The target is an Xcc1710-like domain-containing protein from Gammaproteobacteria: MHFAEDRDIGEFAIRRYGPEGIEVNETLYPGPLLLTPERLETTGLPATLEALDEACLRPWLADRPEILLLGTGSRLRFPDPRLIAWVEAAGTGCEVMDTPAACRTWNILASDRRRVVALLFPL

The starting binder is a nanobody: QVQLVESGGGSVQAGGSLRLSCAASGVTVEDIDMGWFRQAPGKQREFVAAIVDEKGITYYADSVKGRFTITRDNAKNTMYLQMDSLKPEDTAVYYCNAVVEGEENGLETYWGQGTQVTVSS

Predicted starting complex, target first:
Amino acid sequence: MHFAEDRDIGEFAIRRYGPEGIEVNETLYPGPLLLTPERLETTGLPATLEALDEACLRPWLADRPEILLLGTGSRLRFPDPRLIAWVEAAGTGCEVMDTPAACRTWNILASDRRRVVALLFPL
Amino acid sequence: QVQLVESGGGSVQAGGSLRLSCAASGVTVEDIDMGWFRQAPGKQREFVAAIVDEKGITYYADSVKGRFTITRDNAKNTMYLQMDSLKPEDTAVYYCNAVVEGEENGLETYWGQGTQVTVSS
Repeated sequence: MHFAEDRDIGEFAIRRYGPEGIEVNETLYPGPLLLTPERLETTGLPATLEALDEACLRPWLADRPEILLLGTGSRLRFPDPRLIAWVEAAGTGCEVMDTPAACRTWNILASDRRRVVALLFPL
Repeated sequence: QVQLVESGGGSVQAGGSLRLSCAASGVTVEDIDMGWFRQAPGKQREFVAAIVDEKGITYYADSVKGRFTITRDNAKNTMYLQMDSLKPEDTAVYYCNAVVEGEENGLETYWGQGTQVTVSS
């Protein structure tokens, strides 16, 4: 009785990732991807971590989620520390991981309807 | 195959402490992301705490922050939840879970059977 249970993942469950993209539910997303418990977005996102700035994030932080989970691609990289400080000054915890780790963390945190926003850059 | 077994539940008076254990087999706890959830009778399962393996980053629900501590012990292949300053509203069945990367980078979620925690006033 210690099996995986499909119903324990929220509306957007990350099923796998690879060179071709990140699969959420039944759909493969080849580029940057933003997830909230209620929304999935692929447009209007920076193409690279280096292009990420306050203007890109402001719409998604307006509702003051508890956590911004940032998946940085195939390896851990950090955005400008001033951007992290800005996010945290707005009341949101900023967690930076490589994308595989962020995908796993999303599946844990999103299942209980926490106010989490994930921005995932592809591998 | 991955199995998770919780233990350490029991009855305690308000203000007391308990330590829950989640023993893992078929996987190494340092290689996976794990969490604790709880479900009181008639309520939805709610998040309690998580530890993410890459950096050992911990997350806590607001209701337990400052009172509960999640840790892992790689030598015993076990995750723990230290619960201090327990309150009657902490009464629930506590479940551990794990998110594991399987074949072809597929993600699977595993749950234990749960352990009962009862806090009397």

The site spans the target's helical residues Arg104 to Asp112, strand residues Arg15 to Tyr17 and Glu95 to Met97, and its N-terminal loop. The binder meets it with its framework and all three binding loops, CDR1 to CDR3. Numbering is sequential along each chain, not an antibody scheme. All structures and outcomes here are computed, with no binding measurements behind them.

What is the expected effect of p.Asp33Ser + p.Lys55Arg on binding? In CDR1, Asp33 forms a salt bridge with target Arg104; in CDR2, Lys55 grazes target Leu76.

Prediction: Binding is expected to improve, and this variant becomes the running best. Ser33 still rests against Arg104, while Arg55 hydrogen-bonds to the backbone of target Val96. The salt bridge seems dispensable, though neither mutation can be credited alone.

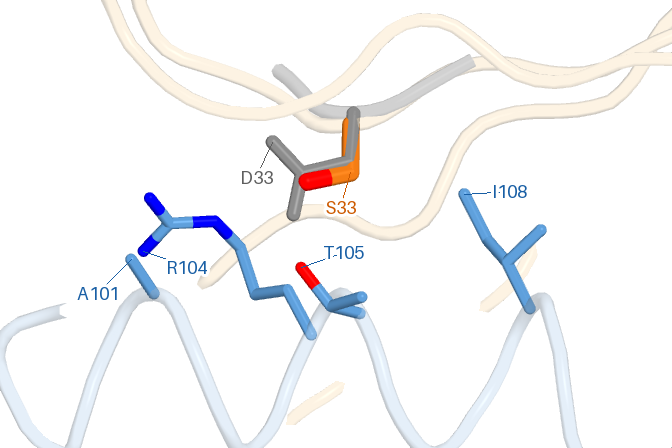
Binder p.Asp33Ser with target Arg104 and Ile108; the old side chain is gray, the new one orange and target residues blue. Each close-up shows one of several predicted models, with close polar atoms joined by dashes; only those that persist from model to model count as bonds in the text.

Does the p.Ser33Met + p.Asn105Gly variant bind more tightly than the running best? Ser33 touches target Arg104, and Asn105 in CDR3 shares a backbone hydrogen bond with target Tyr17.

Prediction: No, far less tightly in the model. Met33 reaches target Ile108, but binder Val99 loses that contact, and Gly105 lacks the backbone bond. Methionine may crowd the helix while glycine loosens the loop.

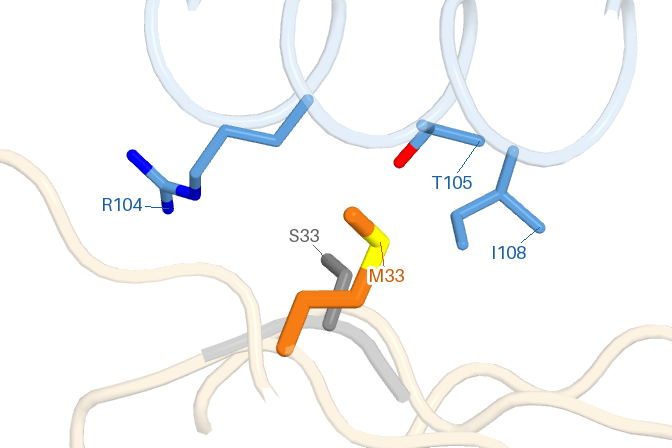
Binder p.Ser33Met with target Arg104, Thr105 and Ile108.

Is the binder improved by p.Arg55Leu + p.Val99Thr + p.Asn105Leu + p.Leu107Phe? Arg55 and Asn105 bond to the target's backbone, Val99 lies against its helix, and Leu107 nestles among its Ile14, Tyr17, Cys103 and Arg104.

Prediction: It appears not; computed binding worsens sharply, and no reliable pose emerges. Phenylalanine may be too bulky for the leucine's niche, but there are no contacts to confirm this.

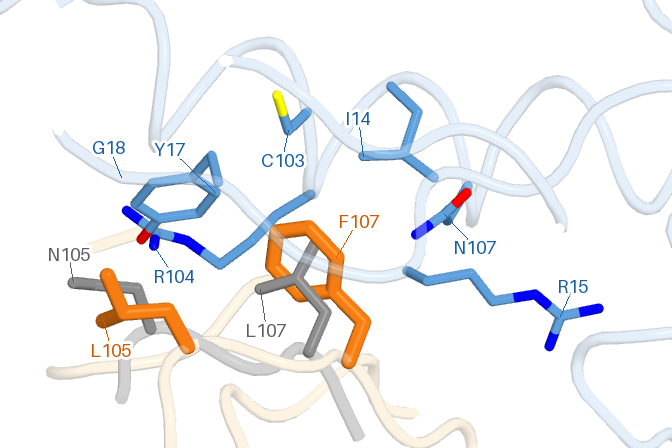
Binder p.Leu107Phe + p.Asn105Leu with target Ile14, Tyr17 and Cys103.

What does p.Glu108Gly + p.Thr109Ser do to the strength of the complex? In CDR3, Glu108 has no lasting target contact, and Thr109 pairs its backbone with target Ala4.

Prediction: Nothing notable is expected, so the running best stays. Neither new residue holds the target steadily, suggesting that the Ala4 bond adds little in this design.

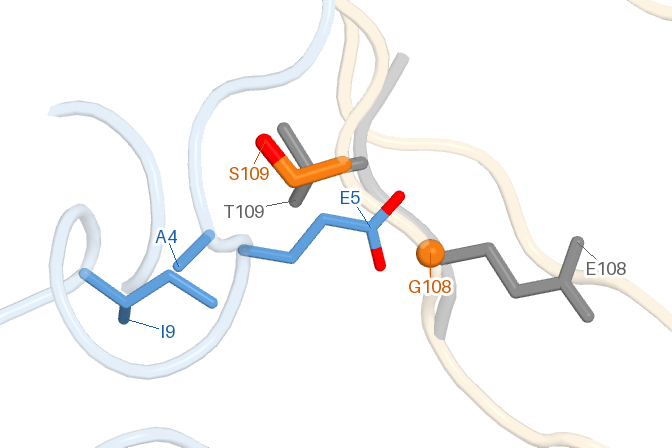
Binder p.Glu108Gly + p.Thr109Ser with target Ala4, Glu5 and Ile9.

True or false: p.Ile57Leu + p.Tyr59Gly makes a weaker binder. In CDR2, Ile57 skims target Glu95 and Met97, while Tyr59 presses against target Ile67, Glu95 and Leu109.

Prediction: True, it is predicted to be much weaker. Leu57 keeps the same light contacts, but Gly59 has no steady partner. Removing an aromatic ring from a largely hydrophobic patch is the likelier cause.

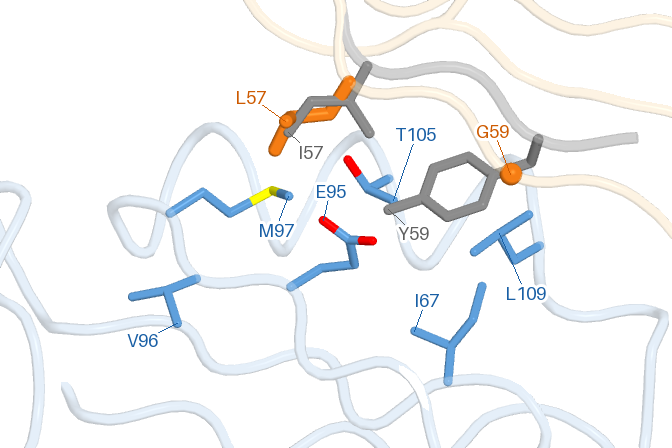
Binder p.Ile57Leu + p.Tyr59Gly with target Ile67, Glu95 and Leu109.

How is p.Ile57Val + p.Gly106Ala expected to affect binding? Ile57 skims target Glu95 and Met97, and Gly106 in CDR3 brushes target Arg15 and Arg16.

Prediction: Little effect is expected, and the variant is not kept. Both positions remain marginal contacts, which may explain their tolerance of small changes. A new hydrogen bond from binder Ser33 to target Arg104 brings no evident net benefit.

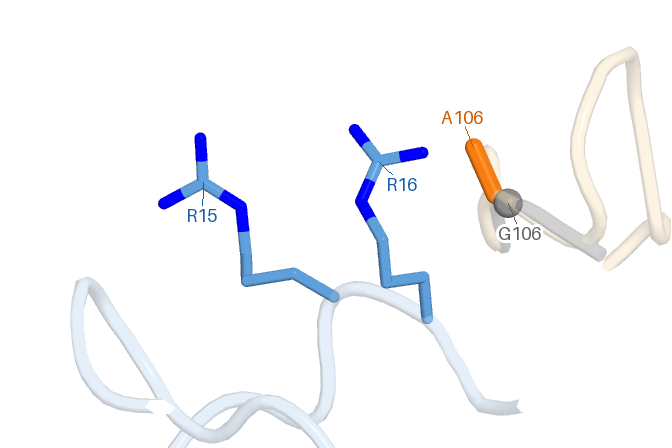
Binder p.Gly106Ala with target Arg15 and Arg16.

Does p.Val99Tyr + p.Asn105Ile give tighter binding than the running best? Val99 in CDR3 contacts target Arg104, Asn107 and Ile108; Asn105 pairs with target Tyr17.

Prediction: No, modelled binding is far weaker. Tyr99 adds contact with target Ile9, but the binder loses hydrogen bonds to target His2, Arg16 and Tyr17. The large ring or the branched isoleucine may push CDR3 out of alignment.

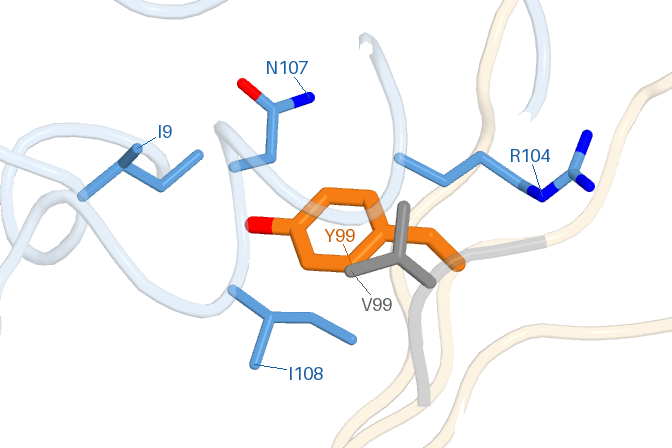
Binder p.Val99Tyr with target Ile9, Arg104, Asn107 and Ile108.

Is the binder improved by p.Ile57Arg + p.Val99Ser? Ile57 lies at the fringe of target Glu95 and Met97, and Val99 sits on the target helix.

Prediction: It appears not; computed binding worsens. Arg57 gains a salt bridge with Glu95, while Ser99 no longer reaches target Asn107. The new charge pair probably cannot repay the loss of nonpolar packing.

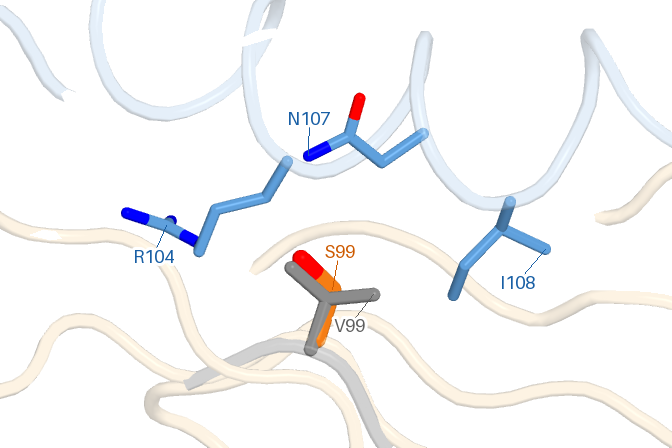
Binder p.Val99Ser with target Arg104, Asn107 and Ile108.

What does p.Met34Trp + p.Asn105Pro + p.Leu107Phe + p.Tyr110Asn do to the complex? Met34 in CDR1 grazes target Ile108, and Tyr110 in CDR3 grazes target His2. Asn105 and Leu107 bond to the backbone of target Tyr17 and Arg15, respectively.

Prediction: It is expected to weaken it greatly, and the binder cannot be placed with confidence. Proline cannot donate a backbone hydrogen bond and phenylalanine may again fit poorly, but the four effects cannot be separated.

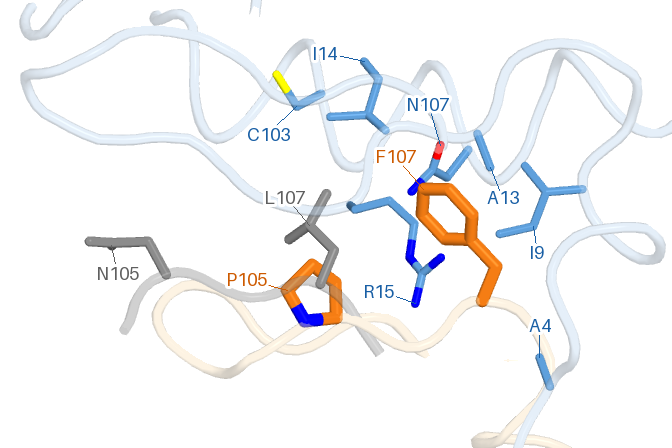
Binder p.Leu107Phe + p.Asn105Pro, laid onto the earlier design's pose, with target Ile14, Arg15 and Cys103.

True or false: p.Ile32Ala + p.Glu103Pro + p.Gly106Arg + p.Glu108Gly weakens binding. Ile32 in CDR1 brushes target Arg104; in CDR3, Glu103 and Gly106 brush target Arg16, and Glu108 has no steady partner.

Prediction: False, predicted binding strengthens, and this becomes the running best. Arg106 lies against Arg16 despite their like charges, while the other three make little or no contact. Arginines can stack and proline may stiffen the loop, but the contacts do not clearly explain the gain.

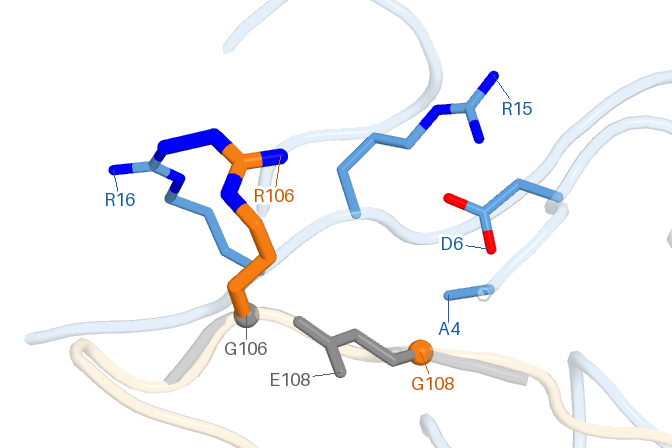
Binder p.Gly106Arg + p.Glu108Gly with target Ala4, Asp6, Arg15 and Arg16.

What effect is expected from p.Ser33Asp + p.Val99Asp? Both existing residues touch target Arg104, and Val99 also meets target Asn107 and Ile108.

Prediction: Binding is expected to diminish greatly. Asp33 restores the Arg104 salt bridge, but Asp99 trades the helix for target Arg7, and binder framework residue Phe47 loses target Leu109 and Arg114. Charge in place of a nonpolar contact seems to rearrange the interface unfavorably.

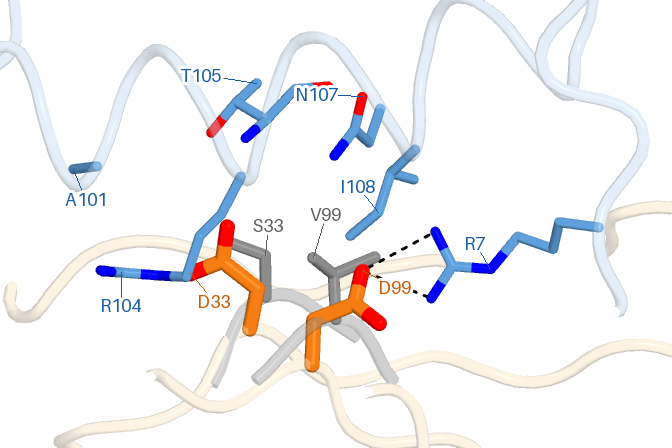
Binder p.Ser33Asp + p.Val99Asp with target Arg7, Arg104 and Ile108.

Does the p.Asp31Gly + p.Ser33Lys + p.Glu104Asp + p.Arg106Lys variant bind more tightly than the running best? Asp31 in CDR1 grazes target Arg104, which Ser33 contacts; Glu104 in CDR3 grazes target Arg16, which Arg106 contacts.

Prediction: No, far less tightly as modelled, despite new salt bridges elsewhere. Lys33 brings positive charge close to Arg104, and Lys106 only skims Arg16. Repulsion and lost packing may both contribute.

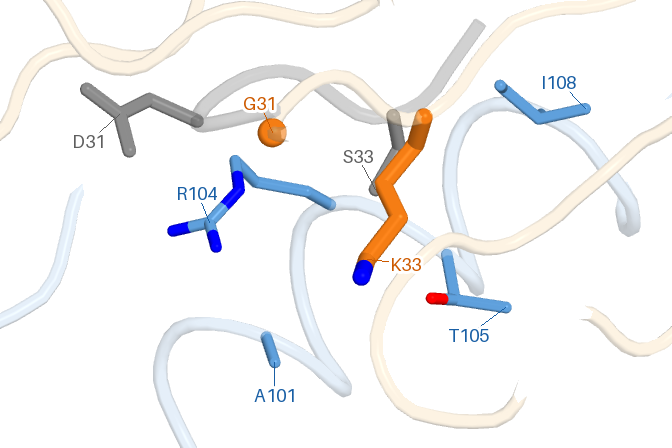
Binder p.Asp31Gly + p.Ser33Lys with target Ala101, Arg104 and Ile108.

Is the binder improved by p.Gly35Val + p.Thr109Ser? Gly35 in CDR1 scarcely reaches target Ile108, and Thr109 now only brushes the target's N-terminal segment.

Prediction: It appears so; computed binding improves, making this the running best. Val35 packs against Ile108, plausibly filling a hydrophobic gap, and Ser109 hydrogen-bonds to target Ala4 and Asp6. Ser109 featured in an earlier neutral variant, which hints at valine as the cause, but it lacked these bonds there, so both may help.

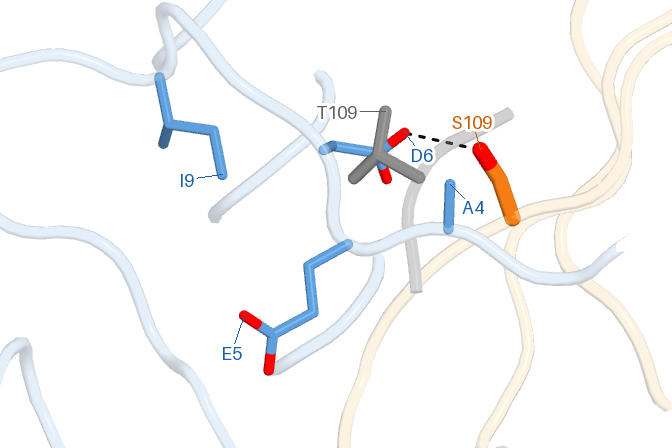
Binder p.Thr109Ser with target Ala4, Glu5 and Asp6.

What does p.Asp53Leu + p.Ile57Phe do to the strength of the complex? In CDR2, Asp53 rests on target Met97, which Ile57 only brushes.

Prediction: It weakens it greatly in the model. Both new residues contact Met97, but binder Val52 loses it, and binder Asp31 and Ser33 lose contacts with target Arg104. The added bulk may displace its neighbors.

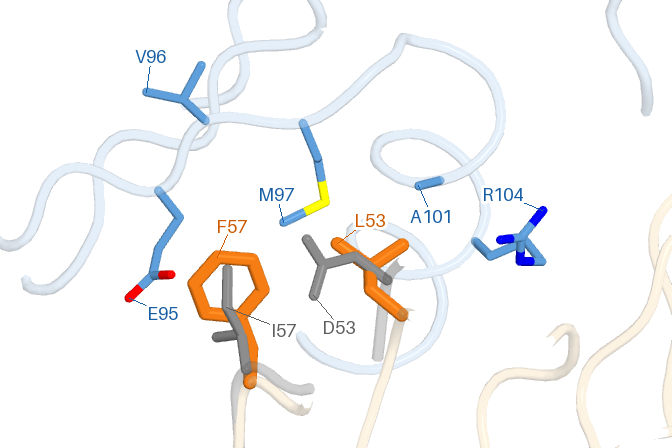
Binder p.Asp53Leu + p.Ile57Phe with target Met97, Ala101 and Arg104.

True or false: p.Asp31Leu + p.Val35Gly + p.Val52Ser + p.Glu54Asp makes a weaker binder. Asp31 has a backbone hydrogen bond to target Arg104, Val35 and Val52 cover target Ile108 and Met97, respectively, and Glu54 in CDR2 grazes target Leu76.

Prediction: True, it is predicted to be far weaker. Asp54 gains target Met97 and Ala101, but Leu31 loses the bond and the packing from both valines disappears. Loosening two hydrophobic contacts probably contributes.

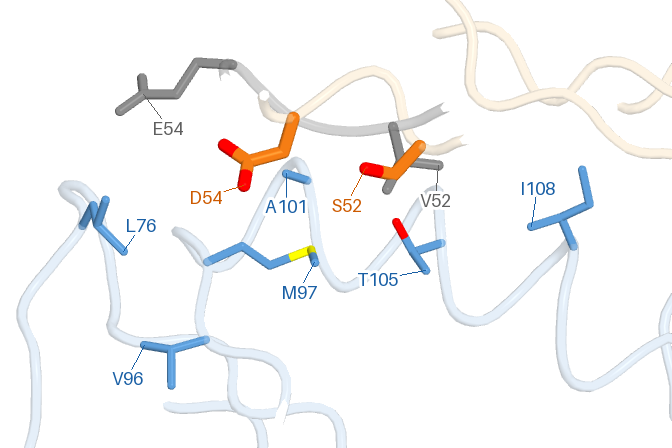
Binder p.Val52Ser + p.Glu54Asp with target Met97, Ala101 and Thr105.

What is the expected effect of p.Asp31Asn + p.Ala32Ile + p.Glu101Asp + p.Arg106Ser? Asp31 bonds to target Arg104, which Ala32 grazes. Glu101 in CDR3 hydrogen-bonds to target Tyr17, and Arg106 now forms salt bridges with target Glu5 and Glu23.

Prediction: Binding is expected to fall steeply. Asp101 keeps Tyr17 and gains a salt bridge to Arg104, but binder residues 31 to 33 release that arginine, and Ser106 loses both bridges. These losses seem to outweigh the gain.

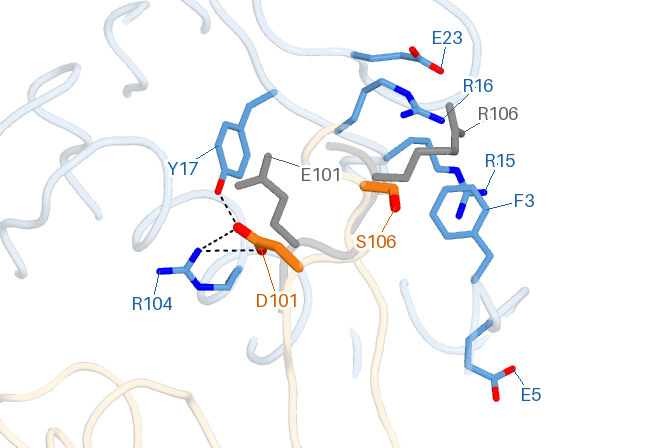
Binder p.Glu101Asp + p.Arg106Ser with target Glu5, Tyr17, Glu23 and Arg104.

Does p.Val100Ala + p.Arg106Pro give tighter binding than the running best? Val100 in CDR3 leans on target Phe3, and Arg106 engages target Glu5, Arg16 and Glu23.

Prediction: No, modelled binding is weaker. Ala100 loses Phe3, Pro106 has no steady contact, and the binder's hold on target Met1 and Ala4 slips. A looser grip on the target's N-terminal loop is a plausible reason.

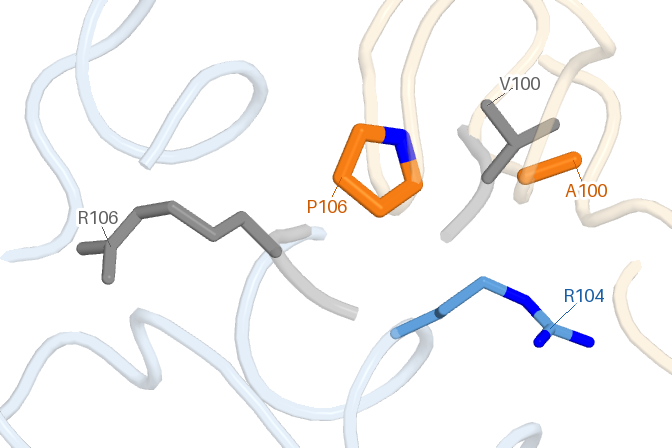
Binder p.Val100Ala + p.Arg106Pro, with the old binder laid onto the new pose and target Arg104 drawn.

Is the binder improved by p.Val52Ala + p.Asp53Asn + p.Gly102Tyr + p.Leu107Ser? Val52 and Asp53 contact target Met97, Gly102 in CDR3 grazes target Phe3, and Leu107 sits between the target's strand and helix.

Prediction: It appears not; computed binding is far worse, with no trustworthy pose. A small polar serine would probably leave the leucine's niche unfilled, though that mutation is not isolated.

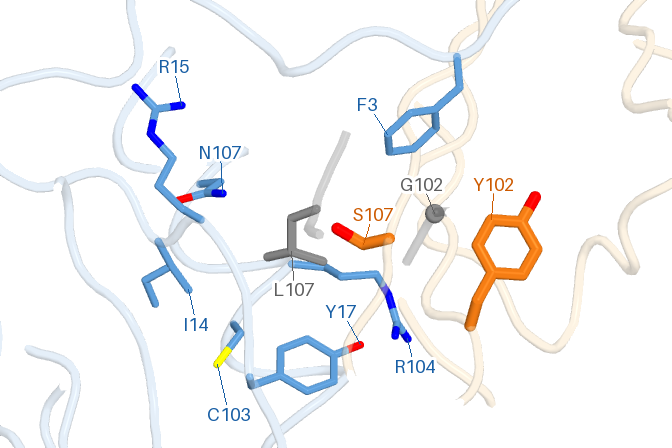
Binder p.Gly102Tyr + p.Leu107Ser, laid onto the earlier design's pose, with target Phe3, Ile14, Tyr17 and Cys103.

The overall best design carries p.Ile32Ala + p.Asp33Ser + p.Gly35Val + p.Lys55Arg + p.Glu103Pro + p.Gly106Arg + p.Glu108Gly + p.Thr109Ser. It is predicted to bind far better than the start, with a confidently modelled interface.

Its sequence is: QVQLVESGGGSVQAGGSLRLSCAASGVTVEDASMVWFRQAPGKQREFVAAIVDERGITYYADSVKGRFTITRDNAKNTMYLQMDSLKPEDTAVYYCNAVVEGPENRLGSYWGQGTQVTVSS

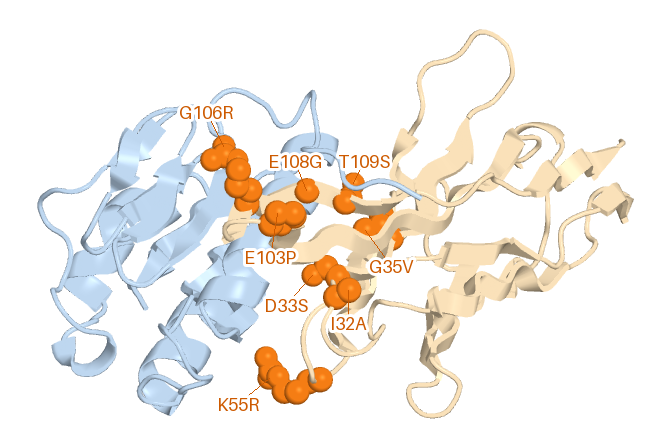
The whole final complex, with the target pale blue, the binder pale orange and side chains that differ from the start as orange spheres.

What does this target want from a binder? Because the mutations come in groups, preferences at single positions are inferences. The predictions favor moderately sized hydrophobic residues on the binder: Val35 and Val99 against target Ile108, Val52 against target Met97, and Leu107 among target Ile14, Tyr17 and Cys103. They also favor the ring of binder Tyr59 over target Ile67 and Leu109.

Around that core, they favor a small, neutral Ser33 beside target Arg104, Arg55 reaching the backbone of target Val96, and Arg106 bridging target Glu5 and Glu23. Keeping binder Asp31 and Asn105, and the backbone pairing of CDR3 with target Arg15, also looks favorable.

The predictions disfavor bulk or charge at binder position 33, polar or aromatic replacements at 99 and 107, loss of the ring at 59, and added hydrophobic bulk at 53 and 57 together. An extra salt bridge is not expected to help when it comes at the cost of existing packing.